The starting design is a helical minibinder of 93 residues that lays its second and third helices across a loop-rich surface of bacterial methionyl-tRNA formyltransferase.

Target sequence: MTLRITIASSADSWIHPYVDQLETSLKTAGHEVRRVTSAAELTEGDLCFLLGCGFLVSSERLALHRHNLVVHESALPEGRGWSPMTWQVLEGKSEIPITLFEAAEAVDAGPIYLQDTMRFSGHELVEDLRAIQGSSTVDLCERFVAEFPGIVERARPQEGEASVYARRGPEDSRLDPEVSLRDQFNLLRVVDNERYPAFFELEGRRYVLQITRDEEA

Starting binder sequence: GQQEDLKTTIALLEKLLPRVTHQEIRDMLEEAIAWSKQNLAKWGRFTPEERSLVIDHVIDALEYIIEQVKKLGLDLQFLIDALKAIIKMLKAN

A model of the two together, with the target as the first chain:
């Protein structure tokens, strides 16, 4: 069965190399695939994957597809909200759930179709974290399409106590110069050297710290 | 509170929209307005946590619009200033 599939992502999202893989895989499976970078570009179709979107999609635009699918890095309803993977890395977790679910009336509250577990060694920097997240996202999307339409009947409501991760801003990348690098390493793992780099203040001066892996060591 | 701030956001965005002729920026503003209205209509059904998520998403969308205006080199400083003021209001709660 040929499906009309849309993959919606912000033009500048880090996820594009992984969405490229997904697009190729779904086309090889015989589906029609469109890529859009804005809500205004959405047209009618069967499935819409909203991956790495910085833009809002109104209910009117969501109605253009039979299903609108979102991926979130937590065991929903736990960890709703902002940057769930970042928060769990900061909490010291090495196994982080990833959930594919339906966009619903309430944010992050729709029925769940698939859930898996991402595994980390503890040494990953942000680019490595994104690589694991991106490949896991692709896997979940491919599995949903392969099991469609039957998977829709297997949707389950989110059950259990919800929790919400707060929004993070640039000040949350502050290092304490009196605390060891070891004790702050998970913060260094989640910073983005360009958008929200780690920083610290020492004797009234602010210093930006950029972390990269030493490939020669 | 958050409900009144969301209403104020919608009203301000609607006043800004006629002054913007660039289609991509207009589309983003219209989507933010529509999304905000739809969530405002459902406000009574949301938990306090769900309400905060709505506000966070609006903030992100407005920041995204500001980024796109700058990236495209558009002469829309009045819009940037207005959106920053709205974001500041939304973050105060």
């Amino acid at each position: 069965m040929t499906l009309r599939i849309t993959i919606a992502s912000s033009a500048d999202s880090w996820i594009h190399p992984y969405v490229d893989q997904l697009e190729t895989s779904l086309k090889t499976a015989g589906h029609e695939v469109r890529r859009v970078t804005s809500a205004a570009e959405l047209t009618e179709g069967d499935l819409c994957f909203l991956l790495g979107c910085g833009f809002l999609v109104s209910s009117e635009r969501l109605a253009l597809h039979r299903h609108n699918l979102v991926v979130h890095e937590s065991a929903l309803p736990e960890g709703r909200g902002w940057s769930p993977m970042t928060w769990q890395v900061l909490e010291g977790k090495s196994e982080i759930p990833i959930t594919l679910f339906e966009a619903a009336e309430a944010v992050d509250a729709g029925p769940i179709y698939l859930q898996d577990t991402m595994r980390f060694s503890g040494h990953e920097l942000v680019e490595d974290l994104r690589a694991i997240q991106g490949s896991s996202t692709v896997d979940l999307c491919e599995r949903f399409v392969a099991e469609f339409p039957g998977i829709v009947e297997r949707a389950r409501p989110q059950e259990g106590e919800a929790s919400v991760y707060a929004r993070r801003g640039p000040e949350d990348s502050r290092l304490d110069p009196e605390v060891s690098l070891r004790d702050q390493f998970n913060l260094l793992r989640v910073v983005d050297n360009e958008r929200y780099p780690a920083f610290f203040e020492l004797e009234g001066r602010r210093y930006v710290l950029q972390i990269t892996r030493d490939e020669e060591a | 509170g958050q409900q009144e701030d969301l209403k104020t956001t919608i009203a301000l965005l609607e006043k800004l929209l006629p002054r913007v002729t660039h289609q991509e920026i207009r589309d983003m503003l219209e989507e933010a307005i529509a999304w905000s209205k739809q969530n405002l209509a459902k406000w009574g059904r949301f938990t306090p946590e769900e309400r905060s998520l709505v506000i966070d998403h609006v903030i992100d969308a407005l920041e995204y619009i500001i980024e796109q205006v700058k990236k495209l080199g558009l002469d829309l400083q009045f819009l940037i200033d207005a959106l920053k003021a709205i974001i500041k209001m939304l973050k105060a709660n």

All structures and binding changes here are a computational model's predictions, not measurements.

On binder helix 2, Glu31 pairs with target Arg61, Gln38 hydrogen bonds to target Ser59, and Trp35 rests against target Leu56 and Val107. On helix 3, Leu53 and His57 also meet target Val107, while Glu50 pairs with target Arg80, and Asp60 and Glu63 with target Arg167. Every swap is in the binder. Each variant is built on and compared with the best design so far, called the reference.

## Variant 1: Gln38 to Asn

Gln38, on helix 2, lies against target Ser59 and hydrogen bonds to its backbone and side chain. With Asn, predicted binding is essentially unchanged. The shorter amide loses some packing but keeps the hydrogen bonds, which probably explains the tolerance. The starting design remains the reference.

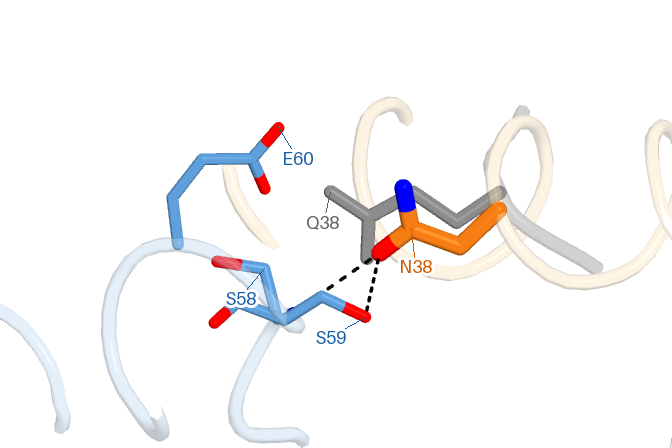
Gln38 to Asn beside target Ser58, Ser59 and Glu60, with the old side chain gray, the new one orange and target residues blue. These views use one predicted model apiece and draw its polar contacts as dashes; the description keeps to bonds found in a majority of the models.

## Variant 2: Glu67 to Trp

Glu67, on helix 3, forms a salt bridge with target Arg195 but sits near the like charge of target Asp12. The modelled interaction stays about as strong, and the swap is set aside. Trp contacts target Asp12, Glu194 and Arg195, so new packing and relief of repulsion may offset the lost salt bridge.

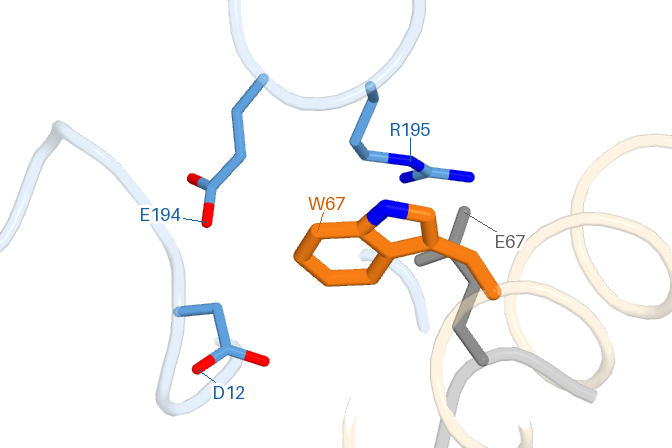
Glu67 to Trp with target Asp12, Glu194 and Arg195.

## Variant 3: Thr9 to Val

Thr9 lies on helix 1 and makes no lasting contact with the target. The swap is predicted to stabilize the complex, and Val9 enters the reference. Val makes no lasting contact either, so the interface does not explain the gain. An effect on the binder's own fold is possible.

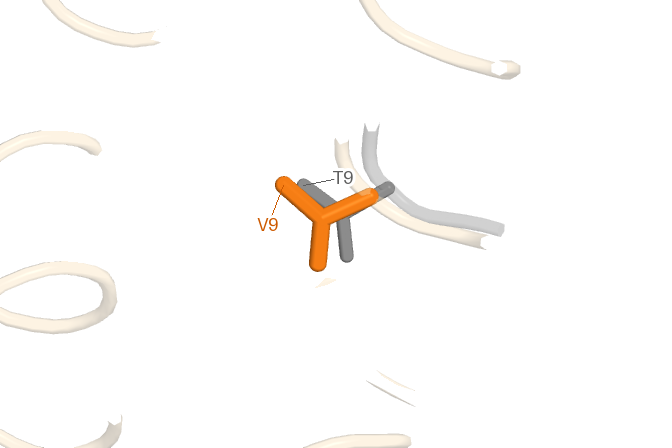
Thr9 to Val, with no target residue near enough to show.

## Variant 4: Leu53 to Glu and Asp60 to Gln

On helix 3, Leu53 nestles among target Arg80, Gly81, Val107 and Val164, while Asp60 pairs with target Arg167. Predicted binding is greatly reduced, and neither swap is kept. The model can no longer place the binder reliably. Putting a charge against a largely nonpolar patch and removing a salt bridge could both be costly, but their effects cannot be separated.

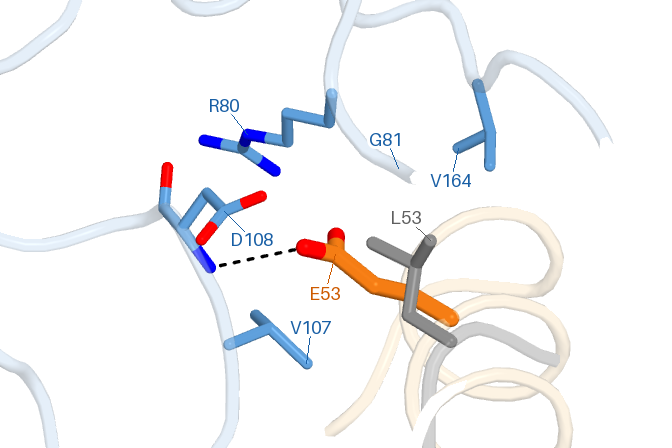
Leu53 to Glu amid target Arg80, Gly81, Val107, Asp108 and Val164.

## Variant 5: Lys42 to Ala

Lys42, on helix 2, leans against target Glu105. Trimming it to Ala leaves predicted binding about the same, so the reference keeps Lys. Ala still touches target Glu105, suggesting that the long, charged side chain adds little.

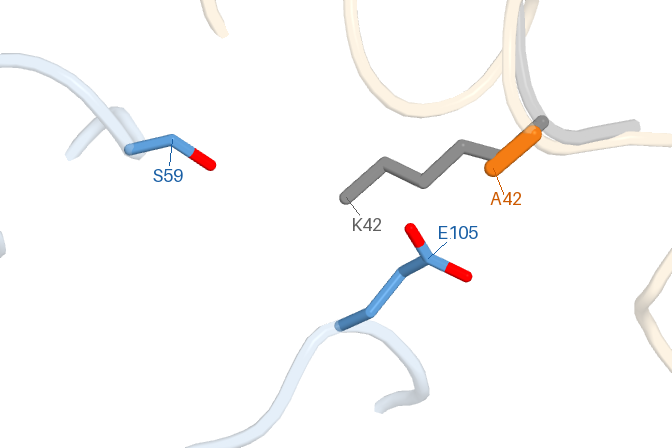
Lys42 to Ala near target Ser59 and Glu105.

## Variant 6: Asp27 to Glu and Glu31 to Trp

On helix 2, Asp27 touches target Ala40. Glu31 contacts target Ala39 and Val57, hydrogen bonds to target Ser58 and pairs with target Arg61. The modelled interface deteriorates sharply, and the reference stands. No dependable binding arrangement emerges. Bulky Trp cannot reproduce the carboxylate's polar network, a plausible cause, although the swap at position 27 may contribute.

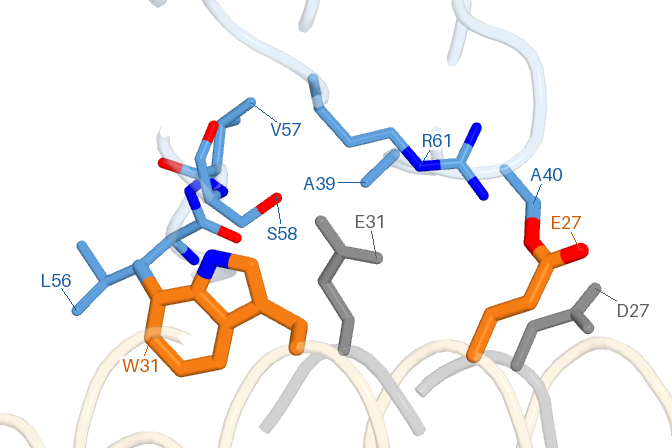
Glu31 to Trp and Asp27 to Glu with target Ala39, Ala40, Ser58 and Arg61.

## Variant 7: Lys42 to Ala and Gln68 to Arg

Lys42 contacts target Glu105, while Gln68, on helix 3, only grazes target Asp12. Predicted binding is improved, and both swaps join the reference. Ala42 preserves its contact, and Arg68 forms a salt bridge with target Asp12. Because Ala42 alone makes little difference, Arg68 is the likely source of the gain, perhaps through charge complementarity.

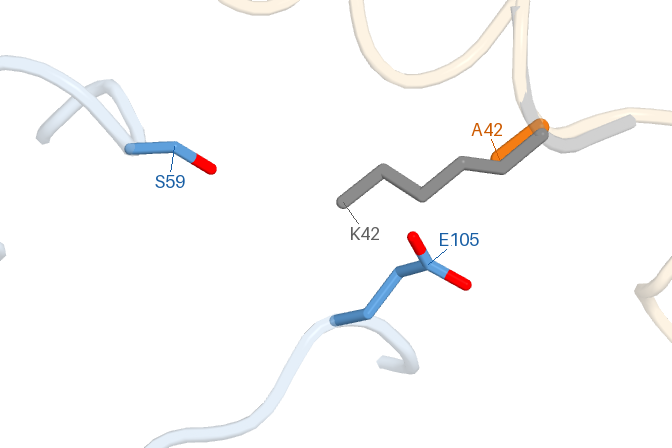
Lys42 to Ala, one of the paired swaps, beside target Ser59 and Glu105.

## Variant 8: Ala34 to Met and Glu63 to Asp

Ala34, on helix 2, just brushes target Ser58, and Glu63, on helix 3, pairs with target Arg167. The modelled interaction holds roughly steady, so neither swap is retained. Met reaches target Ser58 and Glu60, and Asp63 keeps the salt bridge, but Arg68 loses its pairing with target Asp12. Gains and losses may cancel, or that particular pairing may matter little.

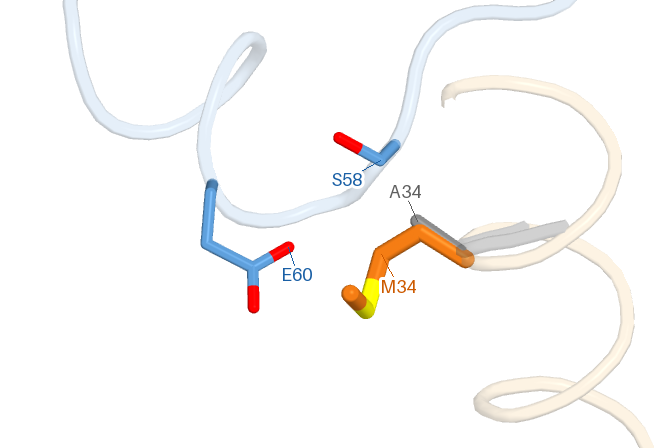
Ala34 to Met with target Ser58 and Glu60.

## Variant 9: Asp56 to Gln

Asp56, on helix 3, sits against target Arg167. The modelled interaction gets weaker, and Asp stays in the reference. Gln still touches the same arginine, so lost contact is not the explanation. The negative charge probably helps near target Arg167 even without a direct salt bridge.

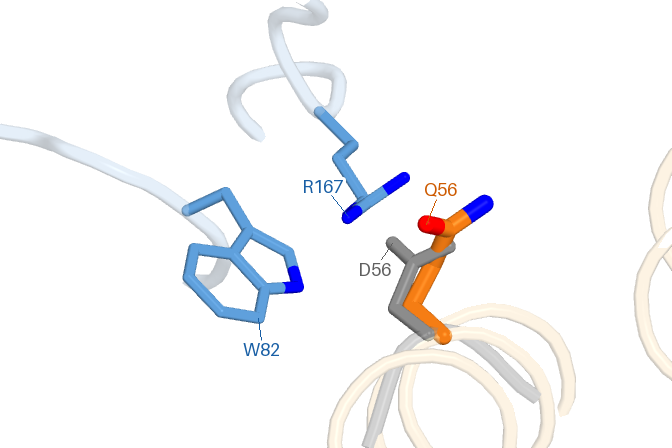
Asp56 to Gln near target Trp82 and Arg167.

## Variant 10: Gln38 to Lys

In the reference, Gln38 contacts target Ser58 and Ser59, hydrogen bonding to the latter's backbone and side chain. This swap is predicted to destabilize the complex severely and is dropped. Lys keeps the side-chain bond but loses the backbone bond and the packing, and contacts shift elsewhere too. Unlike Gln and Asn, the Lys side chain cannot accept a hydrogen bond, which may account for the difference.

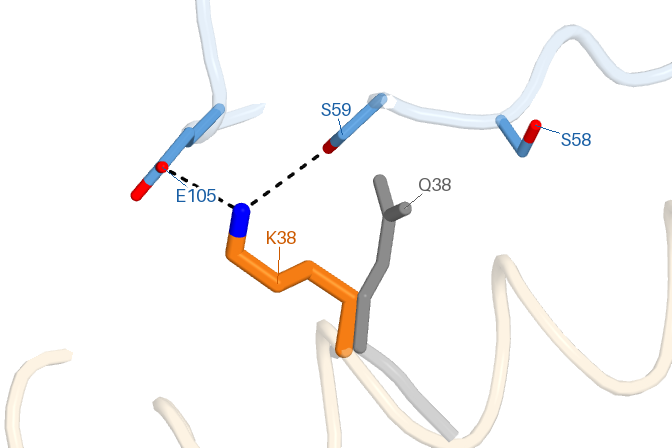
Gln38 to Lys with target Ser58, Ser59 and Glu105.

## Variant 11: Arg45 to His and Ala61 to Gln

Arg45, on helix 2, forms a salt bridge with target Glu105, and Ala61, on helix 3, touches target Leu56. Predicted binding is reduced, leaving the reference as it is. His scarcely reaches target Glu105, while Gln adds a hydrogen bond to the backbone of target Leu56. The lost salt bridge, crowding at position 61, or both may outweigh that new bond.

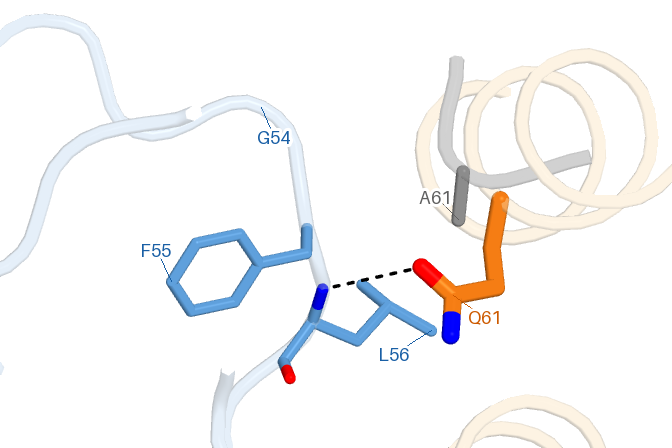
Ala61 to Gln beside target Gly54, Phe55 and Leu56.

## Variant 12: Tyr64 to Arg

Tyr64, on helix 3, lies against target Ser10, Gly54 and Phe55. The modelled interface improves, and Arg64 is carried forward. Arg contacts target Gly54 and hydrogen bonds to its backbone. Elsewhere, Asp56 and His57 gain contact with target Trp82 as some other contacts lapse. The new bond and a positive charge near target Asp12 are plausible contributors.

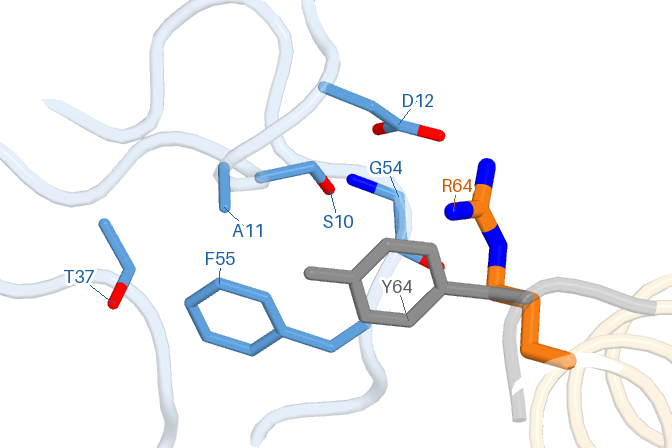
Tyr64 to Arg among target Ser10, Asp12, Gly54 and Phe55.

## Variant 13: Glu49 to Ile

Glu49, early in helix 3, touches target Val164. Predicted binding is effectively unchanged, and Glu stays. Ile extends the contact to target Ala162, but extra nonpolar packing here apparently brings little net benefit.

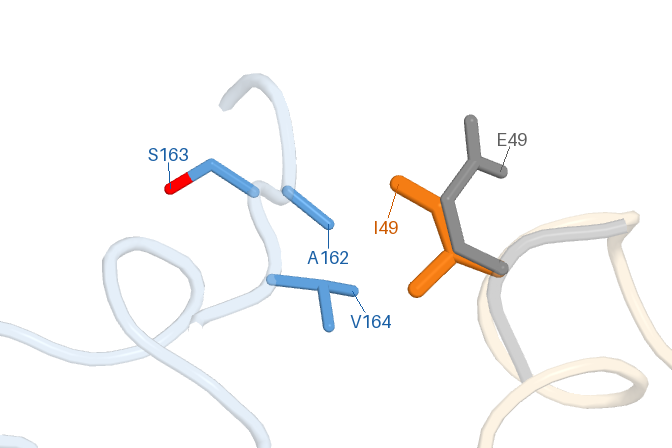
Glu49 to Ile with target Ala162, Ser163 and Val164.

## Variant 14: Gln38 to Asn

This swap recurs in the updated reference, where Gln38 touches target Ser58 and hydrogen bonds to target Ser59. The modelled interaction is again about the same, and Gln is retained. Asn preserves both the backbone and side-chain bonds, supporting the idea that the amide matters more than its reach.

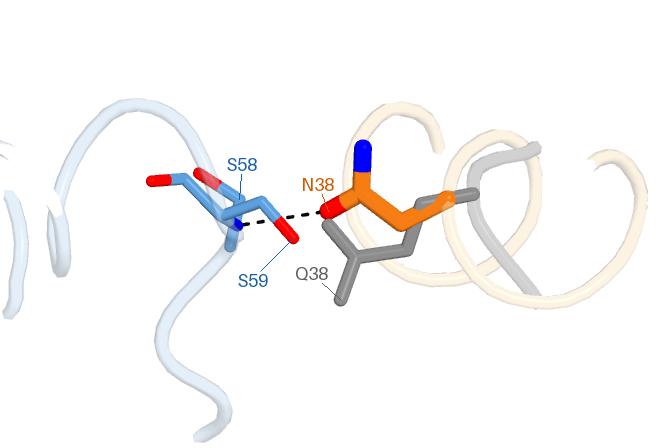
Gln38 to Asn next to target Ser58 and Ser59.

## Variant 15: Arg64 to Glu

Arg64 rests on target Gly54 and hydrogen bonds to its backbone. With Glu, the modelled interaction gets much weaker, so Arg remains. Glu still touches the glycine but trades the backbone bond for one to target Ser10. It also brings negative charge toward target Asp12, a likely penalty that neither Tyr nor Arg incurs.

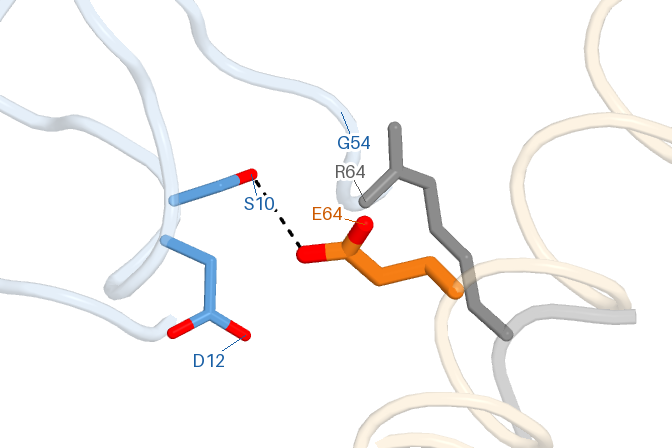
Arg64 to Glu with target Ser10, Asp12 and Gly54.

## Variant 16: Glu49 to Leu

Glu49 still lies against target Val164. The swap has no clear effect on predicted binding and is not kept. Like Ile, Leu adds contact with target Ala162, suggesting that this position accepts acidic and nonpolar side chains about equally.

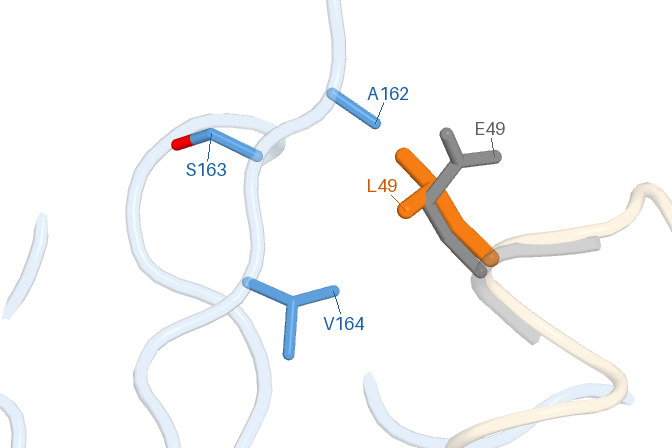
Glu49 to Leu beside target Ala162, Ser163 and Val164.

## Variant 17: Phe46 to Tyr

Phe46, in the loop between helices 2 and 3, covers target Glu105 and Ala106. The modelled interface is about as favorable as before, and Phe stays. Tyr keeps those contacts and adds a hydrogen bond to the backbone of target Glu105, which may only repay the cost of taking its hydroxyl out of water.

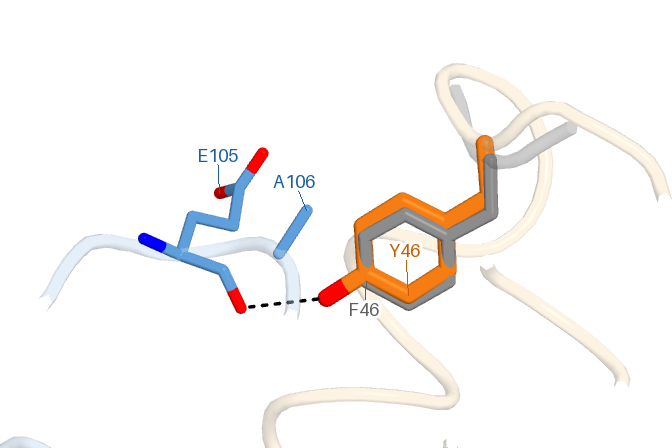
Phe46 to Tyr with target Glu105 and Ala106.

## The resulting design

The best design overall is variant 12, which carries Thr9 to Val, Lys42 to Ala, Tyr64 to Arg and Gln68 to Arg. Its predicted binding is greatly improved over the start, and its interface is modelled with confidence.

Final binder sequence: GQQEDLKTVIALLEKLLPRVTHQEIRDMLEEAIAWSKQNLAAWGRFTPEERSLVIDHVIDALERIIERVKKLGLDLQFLIDALKAIIKMLKAN

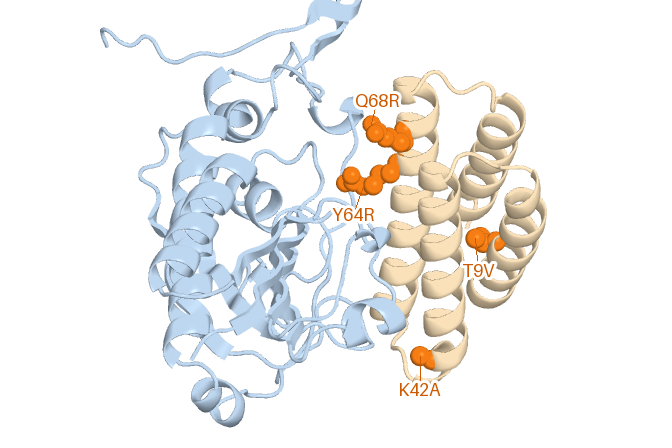
The final complex, with the target pale blue, the binder pale orange and side chains that differ from the start as orange spheres.

## What this target wants from a binder

The predictions favor a largely nonpolar center surrounded by matched polar groups. Binder Trp35, Leu53, His57 and Ala61 together cover target Leu56, Trp82, Val107 and Val164. On helix 2, the favored arrangement has an amide at position 38 for target Ser59, Glu31 for target Ser58 and Arg61, and Arg45 for target Glu105. The evidence for positions 31, 45, 53, 60 and 61 comes from paired swaps, while Trp35 and His57 are untested.

Along helix 3, the predictions favor acids at positions 56, 60 and 63 near target Arg167, then arginines at 64 and 68 toward target Gly54 and Asp12. The Arg68 salt bridge is absent from the final model, so its charge may count for more than a fixed pairing. Val is favored at position 9 for reasons the contacts do not reveal, and positions 42, 46, 49 and 67 tolerate the swaps tried.

For predicted binding, the clearest things to avoid are Lys at 38, Glu at 64 and neutral Gln at 56. The paired swaps also caution against placing charge in the nonpolar center or giving up established salt bridges around it.